Client: What surface does the binder cover on our target, molybdenum cofactor biosynthesis protein B from the Terrabacteria group?

Consultant: Two binder helices lie across a target helix, a neighbouring strand and nearby loops, where aromatic and aliphatic side chains mix with charged ones. All structures and binding effects here come from computation, and none is a measurement.

Client: Here is the target sequence: MHHHNPSISVRTAILTVSDTRTKENDTSGKEIYNLLTEQHHILHDYQIVKDELSLITSTIQDWCKNPLIQMIIITGGTGFTPRDVTYEAVSSLLDKEMQGFGELFRSLSYIEIGPKSMFSRAVAGSLDGKAIYALPGSTNAVKLAMNKLILPTCQHFVEELNRQ

And the starting 73-residue minibinder, our first baseline: QDDDDDDDDDDEDEKLRDLIFDIIMALFDLARALERRYAKTGDDDIGEILETIYAILDELNYAHIYLNRRRRQ

The two are predicted to dock like this:
């Protein structure tokens, strides 16, 4: 017996940005999926791409063309090394940036890791009517963002974006 | 695997959720390959297969959600 309630389920695509991870060892990507389904959200697509600006941007833009995808969660590639380009890729694409997301993420992260939270780059916003979130790649960062910020608010945000 | 014991049911449900996840991942690979072929050819039959794949993905997602609900209760 299936119970379909599309008005409260957010259809989500997951993008892991990593030069080294595979579907078999992407612990953070699997954690995002498990947390989504715990809250009755739907995984529509899942991809792993290398830390290349063009791969990140083209994947996001292709997903923006899909009317069934409502939310995109990107993890990895947000640090400060030369290969870390996810923050820049996502920030350059957004129609509107949700500056409070990074602020709250670092504030919550500070409780766990202290001043090192200053290095935690995270960004969220809207693009083509879709909710976009980019997070650090560690499982702890994923759990923090998903449980404290994304999942409690994503239905409201997606509804807001669809009000037009 | 044959009892109504709560611990046995949770372990079996976990195995079922893992199997569903693996199938979903494989279907994403299939869907991407078919999407590329559809983009090249415009073949309506490939379009129909894609619609079926996405319907199956939806049902598998709902099955995974259902098994999570049982665990949380």
């Amino acid at each position: 017996m299936h119970h379909h309630n599309p008005s409260i389920s957010v259809r989500t695509a997951i993008l892991t940005v990593s030069d080294t991870r595979t579907k078999e060892n992407d612990t953070s990507g699997k954690e995002i999926y498990n947390l989504l389904t715990e809250q009755h959200h739907i995984l529509h697509d899942y991809q792993i791409v290398k830390d290349e600006l063009s791969l990140i941007t083209s994947t996001i833009q292709d997903w923006c063309k899909n009317p069934l995808i409502q939310m995109i969660i990107i993890t990895g590639g947000t640090g400060f090394t030369p290969r870390d380009v996810t923050y820049e890729a996502v920030s350059s694409l957004l129609d509107k940036e949700m500056q409070g997301f990074g602020e709250l993420f670092r504030s919550l992260s500070y409780i766990e890791i202290g001043p090192k939270s200053m290095f935690s780059r995270a960004v969220a916003g809207s693009l083509d009517g879709k909710a976009i979130y980019a997070l650090p790649g560690s499982t702890n960062a994923v759990k923090l963002a998903m449980n404290k910020l994304i999942l409690p608010t994503c239905q409201h945000f997606v509804e807001e974006l669809n009000r037009q | 695997q044959d009892d109504d014991d709560d611990d046995d049911d949770d372990d079996e449900d976990e195995k079922l959720r893992d199997l569903i996840f693996d199938i979903i991942m494989a279907l994403f690979d299939l869907a991407r390959a078919l999407e590329r072929r559809y983009a090249k050819t415009g073949d309506d039959d490939i379009g129909e297969i894609l619609e079926t794949i996405y319907a199956i993905l939806d049902e598998l997602n709902y099955a995974h959600i259902y098994l999570n609900r049982r665990r949380r209760q």

What happens with the binder mutations D29N and E59R?

Consultant: The pair is predicted to weaken binding. The binder's Asp29 forms a salt bridge with the target's Lys23, which neutral asparagine cannot keep, while Glu59 only grazes the target's His4. The mutant has no reliable pose, so either mutation could be responsible.

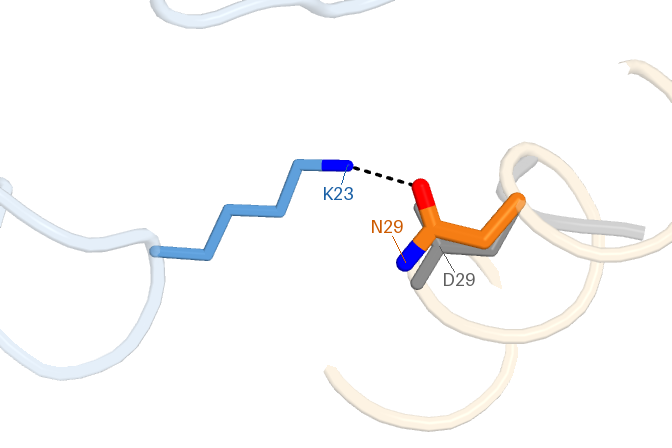
D29N beside the target's Lys23, with the old side chain gray, the new one orange and target residues blue. Each close-up shows one of several predicted models, with close polar atoms joined by dashes; some don't hold up in repeat predictions, and the text doesn't count them.

Client: And F28D with N61M?

Consultant: That is a much poorer predicted binder. The binder's Phe28 lies along the target's Leu43 through Tyr46, and its Asn61 hydrogen-bonds to the backbone of Leu43. The new placement is uncertain, but aspartate would put a negative charge near the target's Asp45, and methionine cannot make that hydrogen bond.

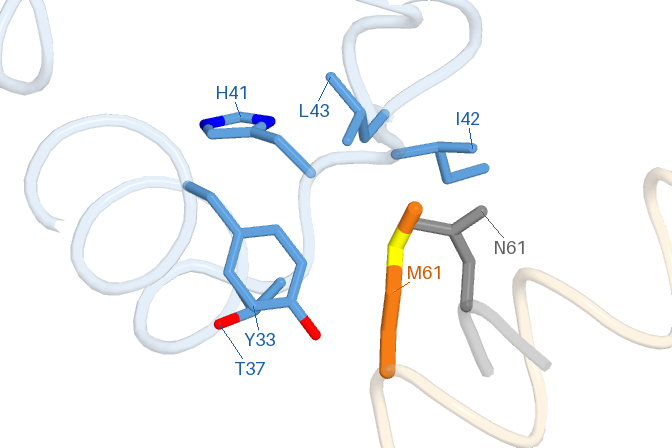
N61M with the target's Tyr33, Thr37, His41, Ile42 and Leu43.

Client: What about D18V with E59R?

Consultant: Together they are expected to reduce affinity, again with no dependable pose. Valine cannot keep the salt bridge from the binder's Asp18 to the target's Lys30. Since E59R is shared with the first mutant, it could also account for both results.

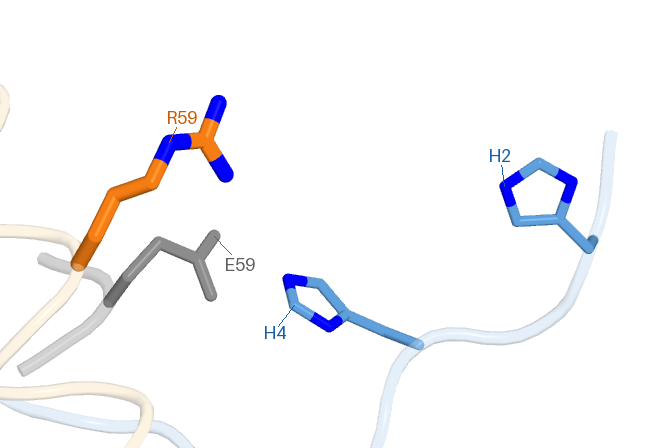
E59R near the target's His2 and His4.

Client: How do F28E and D58M fare?

Consultant: They are predicted to weaken binding greatly. Another acid replaces the binder's Phe28, and methionine removes the charge that pairs its Asp58 with the target's Arg11. Both seem plausible costs, though the mutant's position is too uncertain to confirm either.

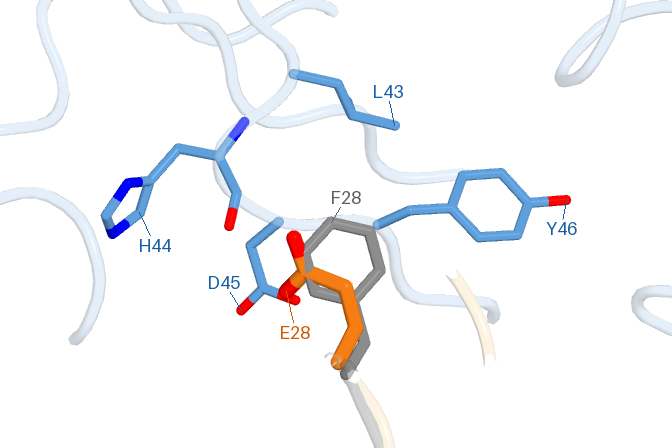
F28E, laid onto the earlier design's pose, with the target's Leu43, His44, Asp45 and Tyr46.

Client: Suppose we make F28L and N61L.

Consultant: The result is a poorer predicted binder, with no trustworthy pose. Leucine keeps binder position 28 nonpolar but may cover less of the target's strand. At position 61 it cannot hydrogen-bond to the target's Leu43 backbone.

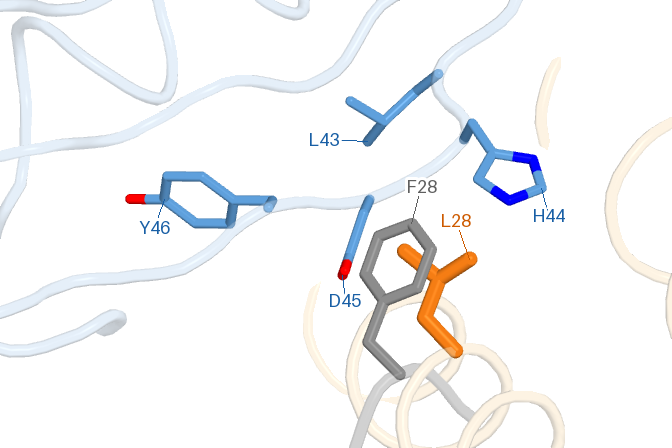
F28L with the target's Leu43, His44, Asp45 and Tyr46.

Client: What do Y62E and R69Q do?

Consultant: Predicted binding is essentially unchanged. The binder's Tyr62 touches the target's His4 and Ile42, and its Arg69 hydrogen-bonds to His40. Neither replacement holds a lasting contact, while the binder's Asn61 gains a hydrogen bond to the target's Tyr33. The lost contacts may matter little, or that gain may offset them.

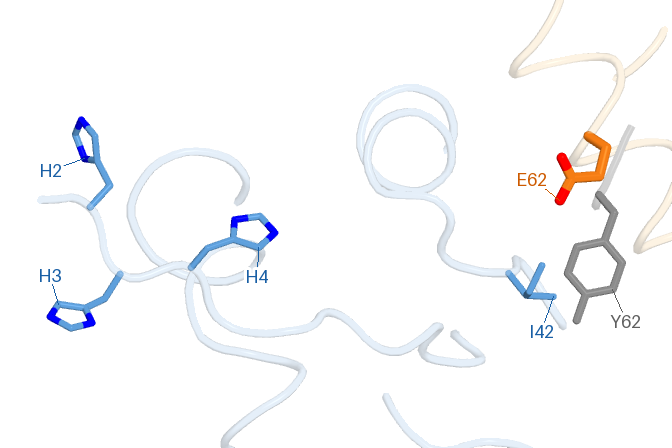
Y62E with the target's His2, His3, His4 and Ile42.

Client: And H64Y with N68Q?

Consultant: These are expected to enhance affinity greatly. Like the histidine, the binder's Tyr64 rests against the target's Tyr33 and Thr37, but it hydrogen-bonds to Asn34 instead of Thr37. The binder's Gln68 keeps the asparagine's bond to Thr37 and adds bonds to the backbone of Asn34 and Glu38. Longer polar side chains probably reach more of this target helix, though their shares cannot be separated. The binder's Asn61 also bonds to the target's Tyr33, while its Arg69 loses the bond to His40. Both mutations enter the baseline.

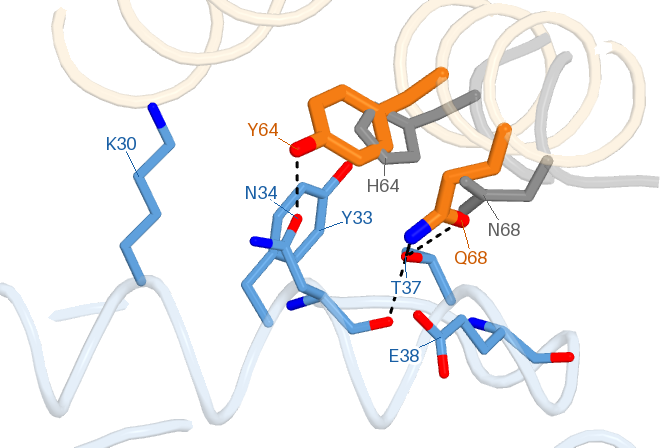
H64Y and N68Q with the target's Lys30, Tyr33, Asn34, Thr37 and Glu38.

Client: From there, what about D29T and Y64L?

Consultant: Predicted binding weakens sharply. The binder's Leu64 still meets the target's Tyr33 but loses Thr37 and the hydrogen bond to Asn34. Threonine at binder position 29 gives up the salt bridge to the target's Lys23, and the Asp18 bridge to the target's Lys30 goes too. A few contacts appear elsewhere, apparently without compensating.

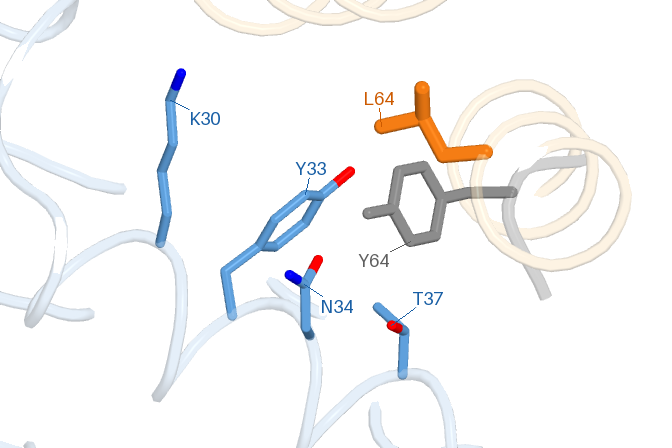
Y64L with the target's Lys30, Tyr33, Asn34 and Thr37.

Client: How about F28R with Y62W?

Consultant: This mutant is a far poorer predicted binder. The binder's Arg28 makes a salt bridge with the target's Asp45 and a hydrogen bond to the His44 backbone, but loses phenylalanine's contacts with Leu43 and Tyr46. The binder's Trp62 touches the target's His40 instead of His4 and Ile42. New polar bonds may be poor payment for lost nonpolar cover, although the bulky tryptophan could contribute.

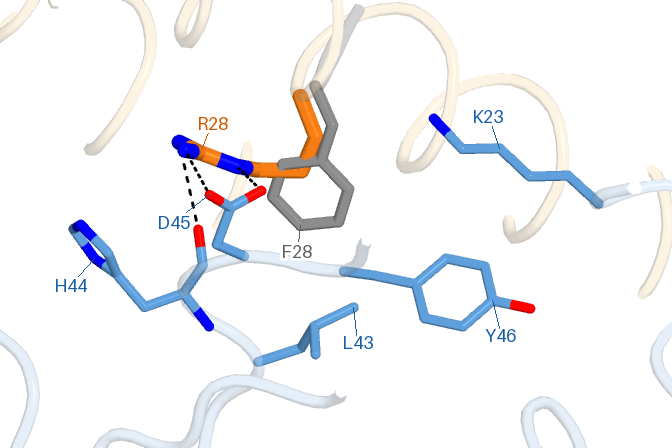
F28R with the target's Lys23, Leu43, His44, Asp45 and Tyr46.

Client: And F21Y with F28M?

Consultant: They are predicted to strengthen binding, and both are carried forward. The binder's Met28 covers the same stretch as phenylalanine, the target's Leu43 through Tyr46. Its Tyr21 stays against the target's Lys30 and Tyr33 but no longer touches Tyr46. Flexible methionine may fit the strand more comfortably, but the contacts do not explain the gain.

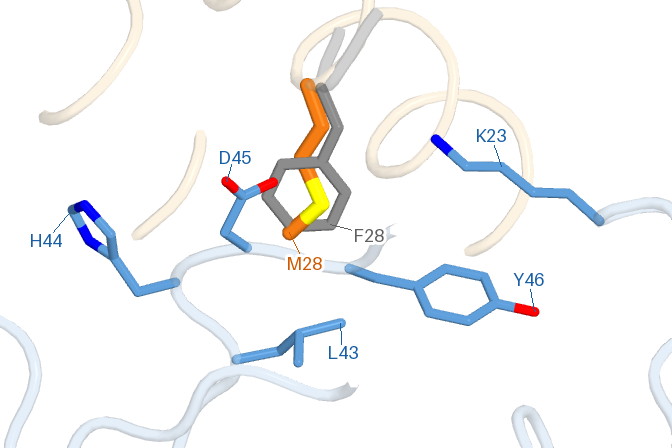
F28M with the target's Lys23, Leu43, His44, Asp45 and Tyr46.

Client: What comes of I65V and R71K?

Consultant: A large drop in affinity is expected. The binder's Ile65 spans the target's Thr37 and His40, whereas the shorter valine reaches only Thr37. Lysine at binder position 71 fails to keep arginine's salt bridge with the target's Glu38. The binder's Asn61 also loses the target's Ile42 and Leu43 backbone, and Met28 loses Tyr46, suggesting that these conservative swaps disturb the wider fit.

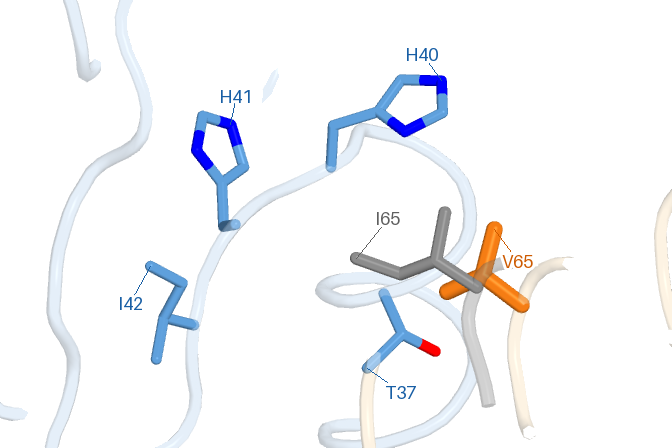
I65V with the target's Thr37, His40, His41 and Ile42.

Client: What about R32E and Y64F?

Consultant: They make a poorer predicted binder. The binder's Arg32 sits near the like-charged Lys23 of the target, but forms a salt bridge with Asp45 and a hydrogen bond to the Tyr46 backbone. Glutamate trades these for a hydrogen bond to the target's Gln47. The binder's Phe64 keeps the ring contacts but lacks the hydroxyl that bonds to the target's Asn34. Either loss could matter.

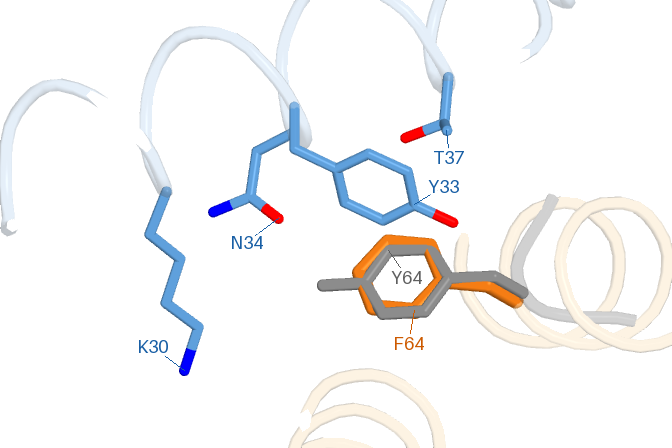
Y64F with the target's Lys30, Tyr33, Asn34 and Thr37.

Client: And I24K with A63V?

Consultant: Binding is predicted to weaken substantially. The binder's Lys24 leans on the target's Tyr33, which isoleucine only brushes, and its Val63 loses alanine's faint contact with His2. Meanwhile the binder's Asn61 again loses the target's Ile42 and Leu43 backbone, and Met28 loses Tyr46. A charge beside the nonpolar patch, or a branched residue in the helix, may unsettle the fit.

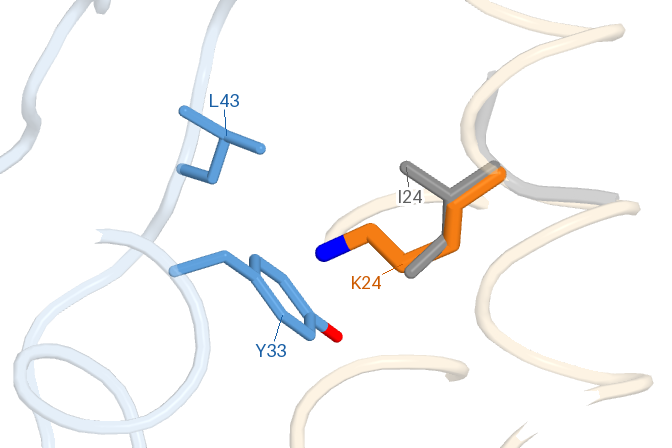
I24K with the target's Tyr33 and Leu43.

Client: How do R32M and Q68Y turn out?

Consultant: They are expected to reduce affinity. The binder's Met32 touches the target's His44 and Asp45 but cannot form the salt bridge. Its Tyr68 lies against the target's Glu38 with none of glutamine's hydrogen bonds. The binder shifts, and although its Glu35 finds the target's His44 and Asn66, its Asp58 parts from Arg11 and its Asn61 from the Leu43 backbone. The lost polar contacts may help hold it in register.

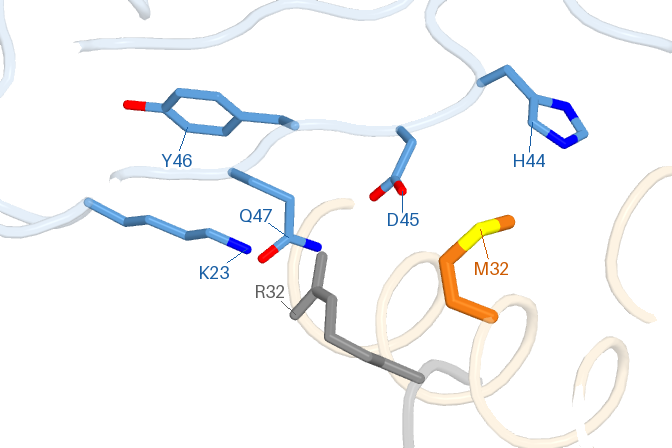
R32M with the target's Lys23, His44, Asp45, Tyr46 and Gln47.

Client: What about I24L and M25L?

Consultant: This is a better predicted binder, and it becomes the baseline. The binder's Leu24 settles against the target's Tyr33, and its Leu25 keeps methionine's contacts with Lys23 and Tyr46. Elsewhere the binder's Tyr54, Asp58 and Asn61 gain contact with the target's Leu68, Ile42 and Tyr33 respectively, while Tyr62 leaves His4. Lysine at position 24 also reaches Tyr33, so any benefit there probably depends on leucine's shape and lack of charge.

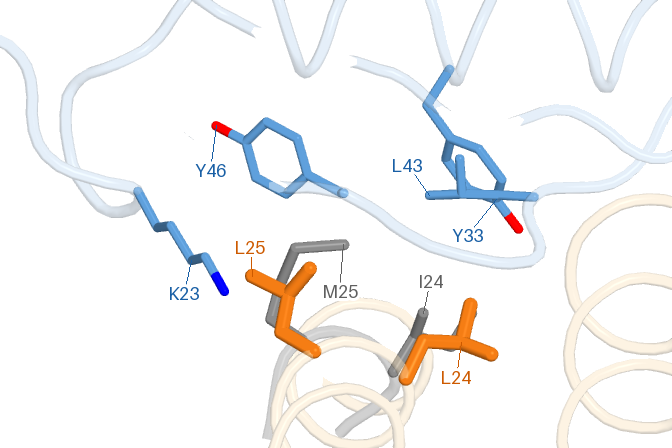
M25L and I24L with the target's Lys23, Tyr33, Leu43 and Tyr46.

Client: And L30I with I65Y?

Consultant: That combination is predicted to weaken binding. Binder position 30 has no stable target contact with either side chain. The binder's Tyr65 hydrogen-bonds to the target's His40 but loses Thr37, and the contacts just gained by Asp58 and Asn61 disappear. The ring may be too large here, though an indirect effect of L30I remains possible.

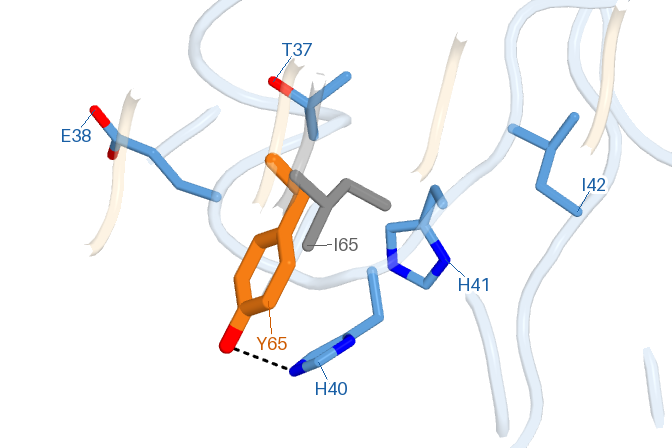
I65Y with the target's Thr37, Glu38, His40, His41 and Ile42.

Client: Which design comes out best overall?

Consultant: The one carrying F21Y, I24L, M25L, F28M, H64Y and N68Q. It is a far better predicted binder than the start, and its interface is modelled with confidence.

Its sequence is: QDDDDDDDDDDEDEKLRDLIYDILLALMDLARALERRYAKTGDDDIGEILETIYAILDELNYAYIYLQRRRRQ

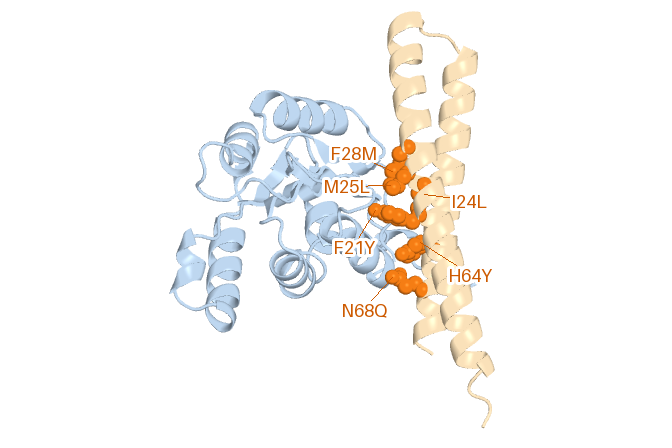
The whole final complex, with the target pale blue, the binder pale orange and side chains that differ from the start as orange spheres.

Client: So what does this target want from a binder?

Consultant: The predictions favor uncharged, largely nonpolar side chains along the binder's first helix: Tyr21 and Leu24 against the target's Tyr33, Leu25 against Tyr46, and Met28 along Leu43 through Tyr46. On the second helix they favor Tyr64 and Gln68, hydrogen-bonding to the target's helix around Asn34 and Thr37, with Asn61 bonding to the Leu43 backbone and Ile65 spanning Thr37 and His40. Around these, they favor keeping the binder's Asp18, Asp29, Arg32 and Asp58 opposite the target's Lys30, Lys23, Asp45 and Arg11 respectively. Binder positions 62 and 69 appear more tolerant.

They argue against a charge at binder position 24 or 28, a nonpolar residue at 61, dropping the hydroxyl at 64, resizing 65, or giving up the salt bridges. Because the mutations come in pairs, each of these preferences is an inference.